Biochemist: The target is the Mth938-like domain-containing protein from Methylophaga: MKLSEEAVFEFNQIHSYDEQSVTVRQKNTQILKSYDLGFVLTPNQIIENIDVTNIQNLSADTLSALKALAPEVIIFATEAGLSFPLINMAKYFNEQGIGTEFMTLSSACHTYNLLLAEERSVVLLISP

The starting nanobody, numbered sequentially, is: QVQLQESGGGLVQAGGSLRLSCTYSGQTSLITRIGWFRQAPGKERETVATIDIDDGVTQYADAVKGRFTISRDNAKDTVYLEMNSLKPEDTAVYYCASRIFGPRLRVYSNWGQGTQVTVSS

This is the structural model for those sequences.
């Protein structure tokens, strides 16, 4: 995995998680820092000043910010069941060529790292 | 789309110095990293130096460490390459390129046209 290690070095990686926080290995510096749930992680950014507490009713500003990143896929880490609001949000992104996945925090963290190792653009939205 | 324009190339004596500039424009909010690359005749293009636009962390090829410095000026949307103690083997066309947040994370997708650096002995 030498190519994957070099690719991952320049990007934010998930080191570990628990029920209250996610520890990120920060790009470039490799410094470990824990973040309380309720943030957005990308390979290049950690976005803490964004309201993701209710993914069934994300603001227009939040949706616009996620769209502007134009990732290949957004992973929503949530315990929420599928609902019409989530289906509509998925449609909104899918119509713009952005994939959407909904899964538990544990699955989301592993999937994020897997996609990162494949050098694919992924946005991880972590709902508290 | 990101556009990049190099300037500052030229002819210089061995041991001399030169400063290259890379000015970028367009959809610059997506830029994650800018790099300088070079290609000598008959050789493959190689990385010279890169800089992360967000945190300023740099990387250098072994052949240029201690002699070249990459830096950024966000106010001018410009990345510089300061080249000191130049050697004839530094002769090449130098390109700047940008990496943006996009489908493939390590791909430099936008390139300048290049600027010639010639170091005479």
């Amino acid at each position: 995995m030498k190519l994957s290690e070099e690719a991952v070095f320049e990007f934010n990686q998930i080191h570990s998680y628990d029920e209250q926080s996610v520890t990120v290995r920060q790009k470039n510096t490799q410094i470990l820092k824990s973040y309380d749930l309720g943030f957005v992680l990308t390979p290049n950014q950690i976005i803490e000043n964004i309201d993701v507490t209710n993914i069934q009713n994300l603001s227009a500003d939040t949706l616009s910010a996620l769209k502007a990143l134009a990732p290949e896929v957004i992973i929503f880490a949530t315990e929420a069941g599928l609902s019409f609001p989530l289906i509509n949000m998925a449609k909104y992104f899918n119509e713009q060529g952005i994939g959407t996945e909904f899964m538990t925090l544990s699955s989301a963290c592993h999937t994020y790292n897997l996609l990162l190792a494949e050098e694919r653009s992924v946005v991880l939205l972590i709902s508290p | 789309q990101v556009q990049l324009q190099e300037s500052g190339g030229g002819l210089v004596q061995a041991g001399g110095s030169l400063r290259l500039s890379c000015t970028y424009s367009g959809q610059t909010s997506l830029i994650t990293r800018i790099g300088w690359f070079r290609q000598a005749p008959g050789k493959e293009r190689e990385t010279v130096a890169t800089i992360d636009i967000d945190d300023g962390v740099t990387q250098y090829a072994d052949a240029v460490k201690g002699r070249f410095t990459i830096s950024r000026d966000n106010a001018k949307d410009t990345v510089y390459l300061e080249m000191n103690s130049l050697k004839p083997e530094d002769t090449a066309v130098y390109y700047c390129a940008s990496r943006i947040f996009g489908p493939r994370l390590r791909v430099y997708s936008n390139w300048g046209q290049g600027t010639q650096v010639t170091v005479s002995s």

All structures and binding outcomes here come from computation, not measurement.

What does the first candidate, p.Arg99Phe with p.Leu105Ile, do?

Structural biologist: In the binder's CDR3, Arg99 forms a salt bridge with target Glu10, while Leu105 rests against target Phe11, Pro43 and residues 119–121. The pair is computed to be strongly unfavorable, and no reliable pose emerges. Lost charge pairing or altered side-chain branching could be responsible.

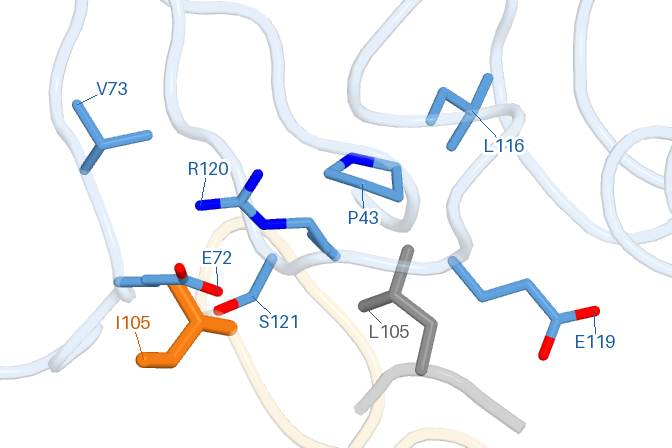
Mutation p.Leu105Ile overlaid on the starting pose, old side chain gray and new orange, with target residues including Pro43 and Glu119 blue. Throughout, dashed lines are the polar contacts of just the one model drawn; a bond that most other predictions lack is treated as absent in the text.

Biochemist: What about p.Leu30Pro, p.Asp55Tyr and p.Gly102Glu?

Structural biologist: Leu30 in CDR1 grazes target Ala68, Asp55 in CDR2 hydrogen-bonds to target Asn28, and Gly102's backbone bonds to target Ser121. By the score, this is far inferior to the parent, our best design so far. Its placement is uncertain; proline's rigidity or the added bulk may disturb the loops.

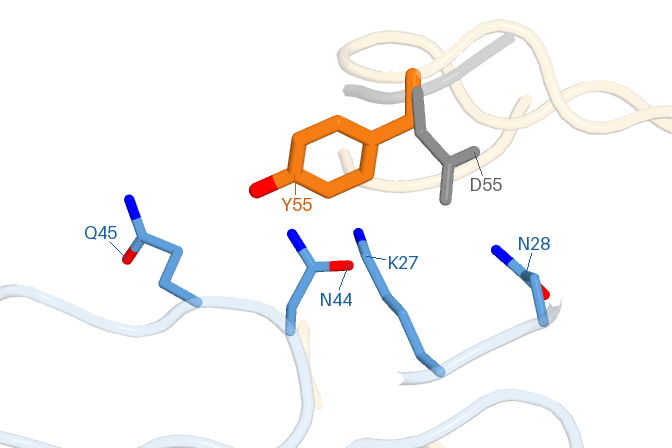
Mutation p.Asp55Tyr overlaid on the parent's pose, near target Lys27 and Asn28.

Biochemist: And p.Asp52Leu, p.Arg99Glu and p.Arg106Asp?

Structural biologist: Asp52 in CDR2 pairs with target Lys27, and both CDR3 arginines with target Glu10. The set is computed to be highly unfavorable, without a dependable pose. Two new acids would plausibly repel Glu10.

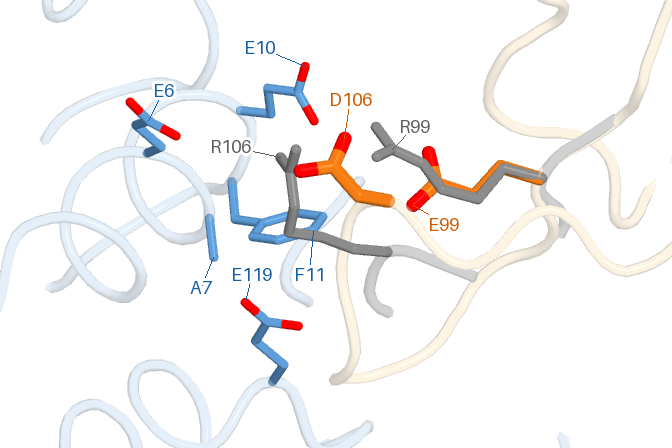
Mutations p.Arg106Asp and p.Arg99Glu overlaid on the parent's pose, near target Glu10 and Glu119.

Biochemist: How do p.Phe101Asn and p.Pro103His fare?

Structural biologist: In CDR3, Phe101 lies against target Pro43, Leu69, Pro71 and Val123, among others, while Pro103 skims the surface. This candidate is superior by the score and becomes the parent. Both new residues make only glancing contacts, and binder Leu105 stops packing against target Ser121, so these changes don't explain the gain.

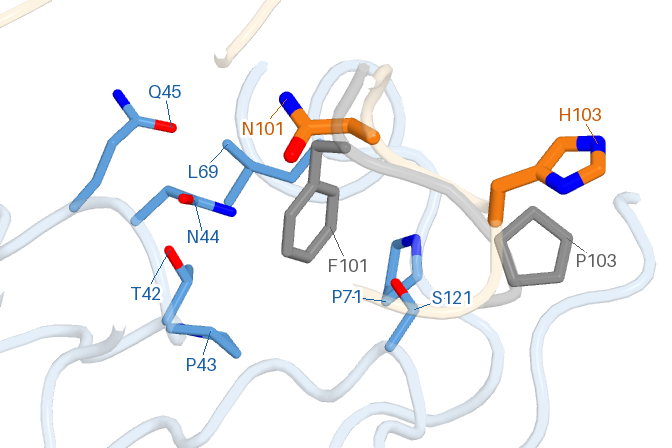
Mutations p.Phe101Asn and p.Pro103His, with target Asn44, Leu69 and Ser121.

Biochemist: What follows from p.Arg99Lys and p.Gly102Met?

Structural biologist: Arg99 pairs with target Glu10, and Gly102 now shares a backbone hydrogen bond with target Ala70. The result is far inferior by the score, with no trustworthy pose. Lysine keeps the charge, so arginine's shape or glycine's smallness may matter.

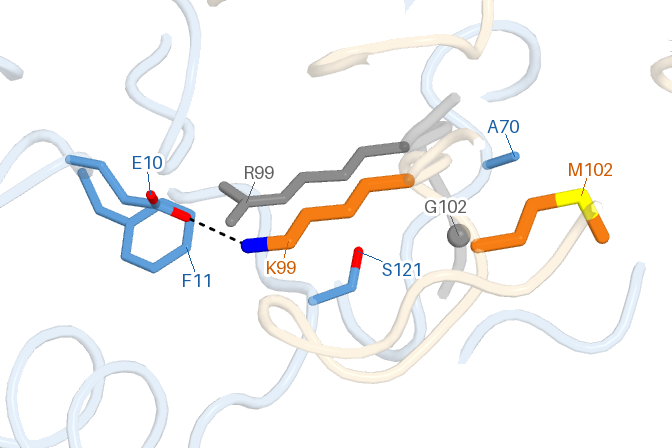
Mutations p.Gly102Met and p.Arg99Lys, with target Glu10 and Ala70.

Biochemist: And p.Arg33Thr, p.Leu105Tyr and p.Arg106Trp?

Structural biologist: Arg33 in CDR1 and Arg106 both pair with target Glu10; Leu105 and Arg106 lie against target Phe11 and Glu119. These mutations are computed to be very unfavorable, leaving the pose unresolved. They probably sacrifice salt bridges while crowding the site with rings.

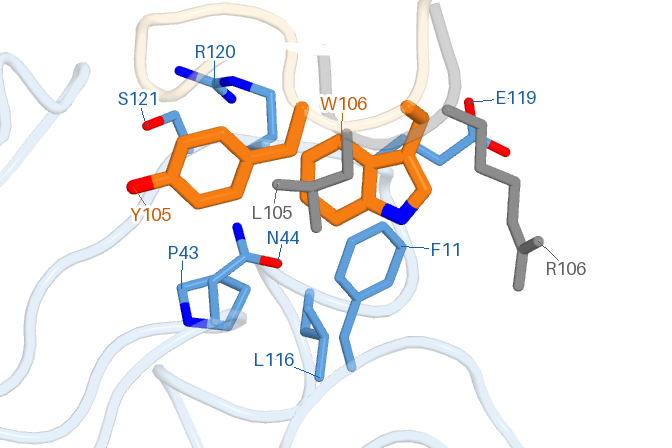
Mutations p.Leu105Tyr and p.Arg106Trp, with target Phe11 and Glu119.

Biochemist: What about p.Leu30Met, p.Thr32Gln and p.Arg106Lys?

Structural biologist: In CDR1, Leu30 brushes target Ala68 and Ala70, and Thr32 meets target Asn44. Arg106 bridges target Glu10 and Glu119 and bonds to Ala7's backbone. By the score, the candidate is far inferior. Met30 has no stable contact, and Gln32 adds a hydrogen bond to Asn44. Lys106 keeps Glu119 but loses Ala7 and Glu10, and binder Arg33 also loses its Glu10 bridge. Reduced pairing with that acid may outweigh the gains.

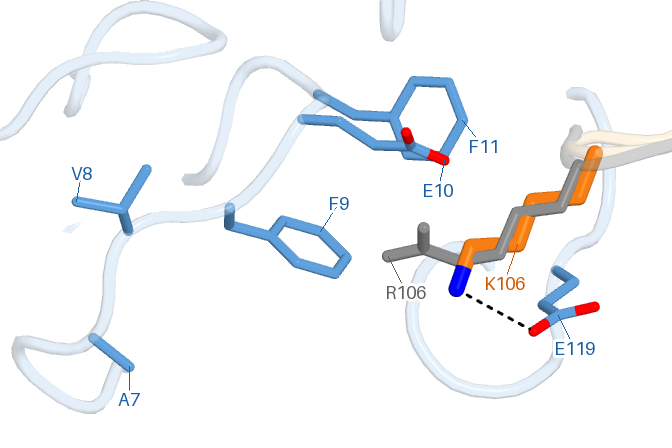
Mutation p.Arg106Lys, with target Ala7, Glu10 and Glu119.

Biochemist: What comes of p.Leu30Asn, p.Val57Thr and p.Asn101Phe?

Structural biologist: Leu30 and Asn101 touch the target only lightly, while Val57 in CDR2 leans on target Asn28. The combination is computed to be favorable and is carried forward. Asn30 hydrogen-bonds to target Ala68's backbone, Thr57 stays against Asn28, and Phe101 regains its largely hydrophobic patch. The new bond and restored packing may both help.

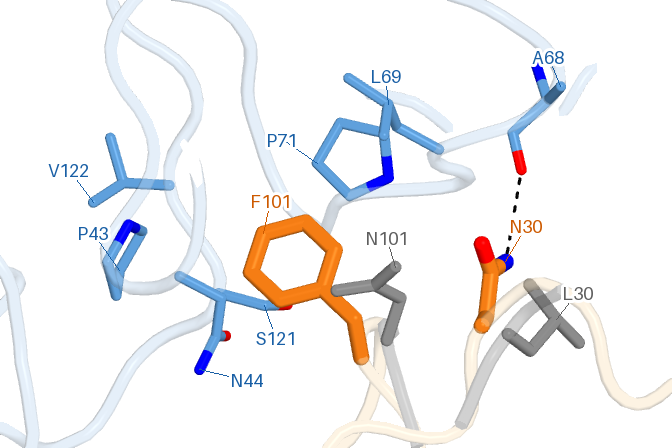
Mutations p.Asn101Phe and p.Leu30Asn, with target Pro43, Ala68, Leu69 and Pro71.

Biochemist: And p.Arg33Gly with p.Arg99Tyr?

Structural biologist: Both arginines form salt bridges with target Glu10. Replacing them is computed to be strongly unfavorable. No clear pose results, perhaps because that acid loses positive partners.

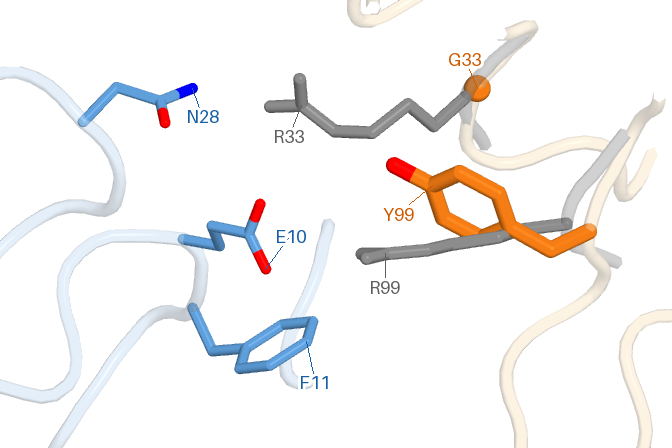
Mutations p.Arg99Tyr and p.Arg33Gly overlaid on the parent's pose, near target Glu10 and Asn28.

Biochemist: How about p.Asp54Lys, p.Arg104Phe and p.Arg106Lys?

Structural biologist: Asp54 in CDR2 pairs with target Lys27, Arg104 in CDR3 sits against the like-charged target Arg120, and Arg106 bridges target Glu10 and Glu119. This candidate is far inferior by the score and cannot be placed reliably. Lys54 may repel Lys27, and Lys106 may again fail to span both acids.

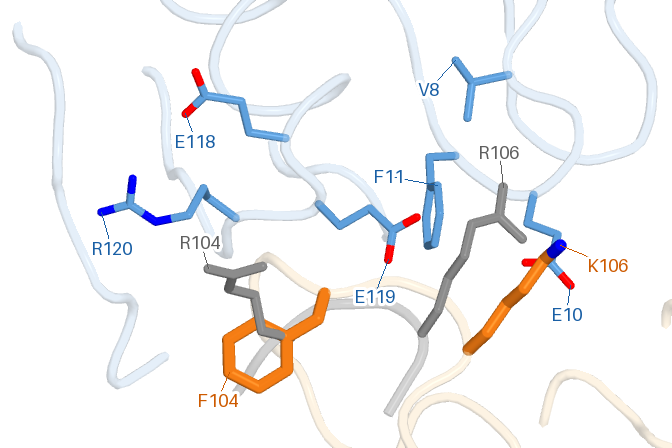
Mutations p.Arg104Phe and p.Arg106Lys overlaid on the parent's pose, near target Glu10, Glu119 and Arg120.

Biochemist: What if p.Leu105Asp accompanies p.Arg106Lys?

Structural biologist: Leu105 nestles against target Phe11 and Pro43 and shares a backbone bond with Glu119, beside Arg106's salt bridges. The pair is computed to be highly unfavorable, with an uncertain pose. Aspartate probably suits neither the hydrophobic neighbors nor Glu119, though the lysine may contribute.

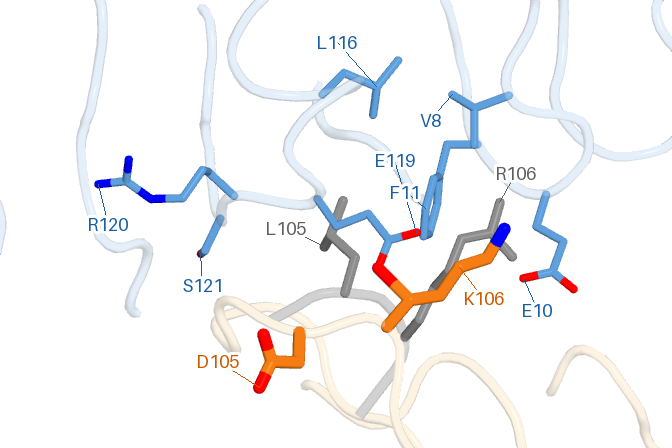
Mutations p.Arg106Lys and p.Leu105Asp, with target Glu10, Phe11 and Glu119.

Biochemist: And p.Asp54Tyr with p.Arg106His?

Structural biologist: Asp54 pairs with target Lys27, and Arg106 with target Glu10 and Glu119. By the score this is far inferior, and no convincing pose appears. Histidine, shorter and mostly neutral, likely replaces arginine poorly; tyrosine's share is unknown.

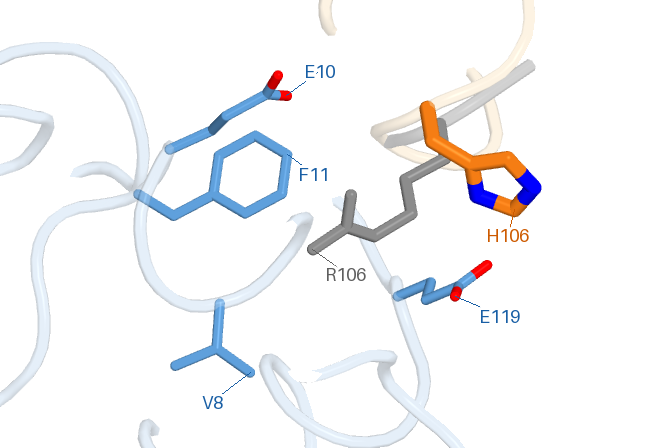
Mutation p.Arg106His, with target Glu10, Phe11 and Glu119.

Biochemist: What do p.Thr32Val and p.Gly102Ser do?

Structural biologist: Thr32 rests on target Asn44, and Gly102 grazes target Ala70, Glu72 and Ser121. The change is computed to be very unfavorable. Val32 keeps its contact, Ser102 presses against Ala70, and binder Arg104 stops packing against target Arg120. Such small shifts hardly explain the drop, though the loop may need glycine's backbone freedom.

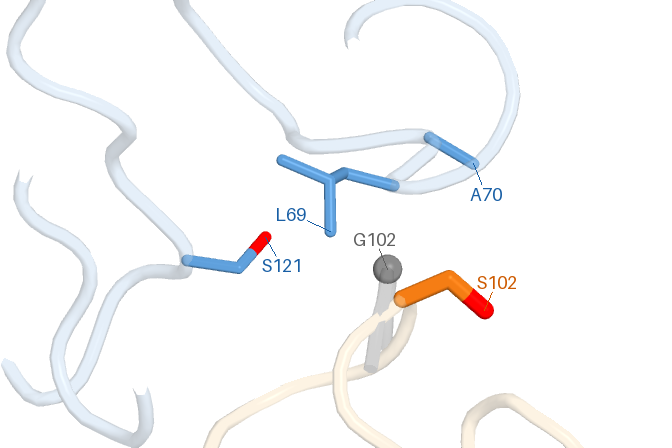
Mutation p.Gly102Ser, with target Leu69, Ala70 and Ser121.

Biochemist: How do p.Asp54Tyr, p.Arg99Thr and p.Phe101Leu fare?

Structural biologist: Asp54 and Arg99 pair with target Lys27 and Glu10 respectively, and Phe101 covers the patch around target Leu69. The candidate is far inferior by the score, with no settled pose. Losing Arg99 is a recurring suspect, but it never changes alone.

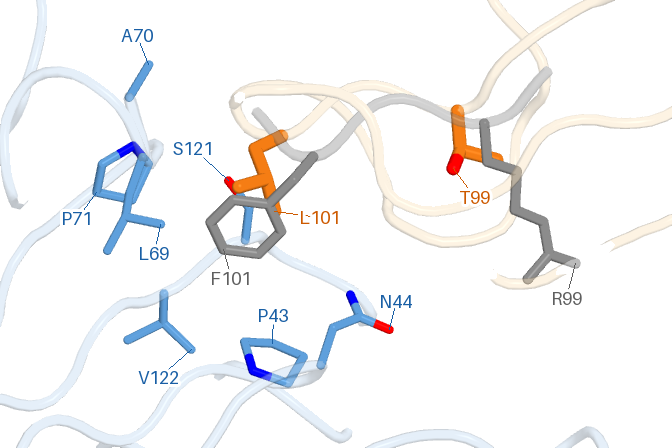
Mutations p.Phe101Leu and p.Arg99Thr, with target Pro43, Leu69 and Pro71.

Biochemist: What about p.Ile34Val, p.Asp54Gly and p.Ile100Thr?

Structural biologist: Ile34 in CDR1 and Ile100 in CDR3 lack stable target contacts, while Asp54 pairs with target Lys27. This candidate is superior by the score and becomes the parent. None of the new residues engages the target steadily, so that salt bridge appears dispensable here. Binder Asn30 gains packing and a hydrogen bond at target Leu69, and binder Thr57 bonds to target Asn28, suggesting that the loops settle differently.

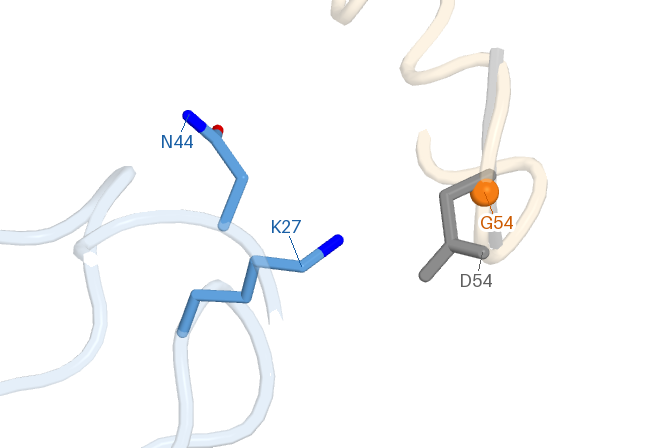
Mutation p.Asp54Gly, with target Lys27 and Asn44.

Biochemist: And p.Phe101Asp with p.His103Phe?

Structural biologist: Phe101 covers target Pro43, Leu69, Pro71, Ser121 and Val123, whereas His103 only skims the surface. The pair is computed to be strongly unfavorable. Asp101 hydrogen-bonds to target Thr42, Asn44 and Gln45, Phe103 touches little, and binder Asn30 and Gln59 lose their bonds to target Leu69 and Glu10. Since an earlier parent tolerates Asn101, the cost may lie partly in burying a charge.

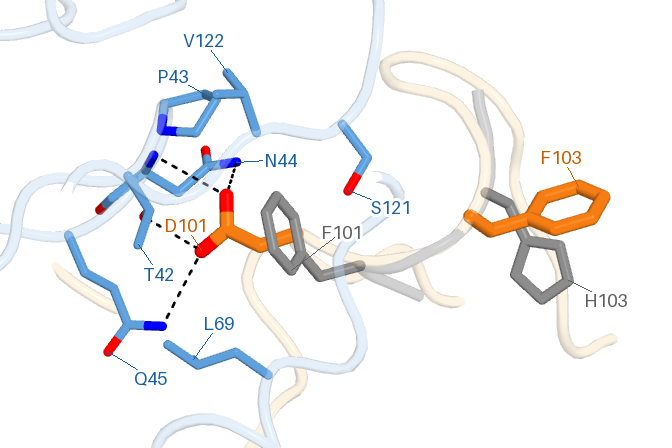
Mutations p.Phe101Asp and p.His103Phe, with target Thr42, Asn44 and Gln45.

Biochemist: What happens with p.Phe101Ile and p.Arg104Gly?

Structural biologist: Phe101 occupies that same patch, and Arg104 lies against target Arg120. By the score, the result is far inferior. Ile101 reaches only target Leu69, Gly104 just brushes target Glu119, and binder Asn30 loses its hydrogen bonds. These losses probably outweigh any relief of charge repulsion.

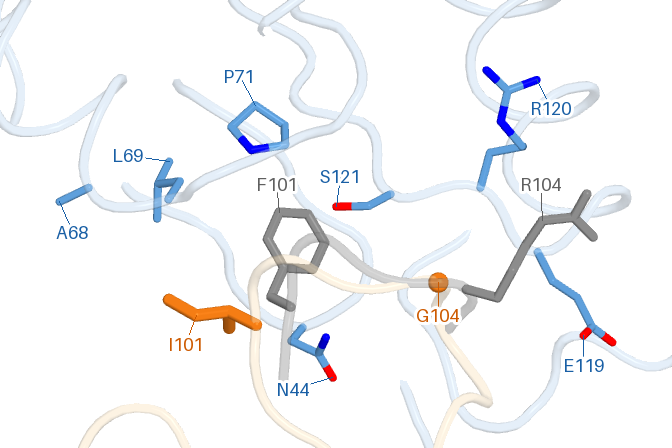
Mutations p.Phe101Ile and p.Arg104Gly, with target Leu69, Glu119 and Arg120.

Biochemist: Which design is best overall?

Structural biologist: The one carrying p.Leu30Asn, p.Ile34Val, p.Asp54Gly, p.Val57Thr, p.Ile100Thr and p.Pro103His. It is far superior to the start by the score, and its interface is confidently predicted: QVQLQESGGGLVQAGGSLRLSCTYSGQTSNITRVGWFRQAPGKERETVATIDIGDGTTQYADAVKGRFTISRDNAKDTVYLEMNSLKPEDTAVYYCASRTFGHRLRVYSNWGQGTQVTVSS

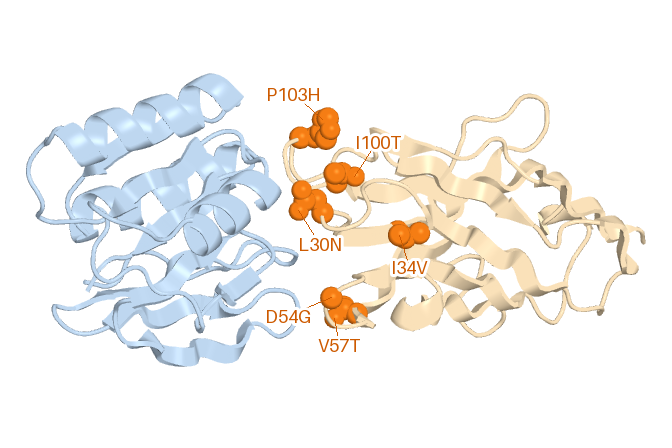
The whole final complex, target pale blue and binder pale orange, with side chains that differ from the start as orange spheres.

Biochemist: So what does this target want from a binder?

Structural biologist: The predictions favor a CDR3 that combines positive charge with hydrophobic packing: Arg99 and Arg106 for target Glu10, with Arg106 also reaching target Glu119; Leu105 against target Phe11 and Pro43; Phe101 across target Leu69, Pro71 and Val123; and glycine at 102. Around it, they favor small polar side chains: Asn30 for the backbone of target Ala68 and Leu69, Thr32 against target Asn44, Asp52 for target Lys27, and Asp55 and Thr57 for target Asn28. Binder position 54 needs no acid.

They disfavor candidates that replace Arg99 or Arg106, even with lysine, enlarge Gly102, exchange Leu105, or put aspartate, leucine or isoleucine at 101. Because every candidate combines mutations, each single-position preference remains an inference.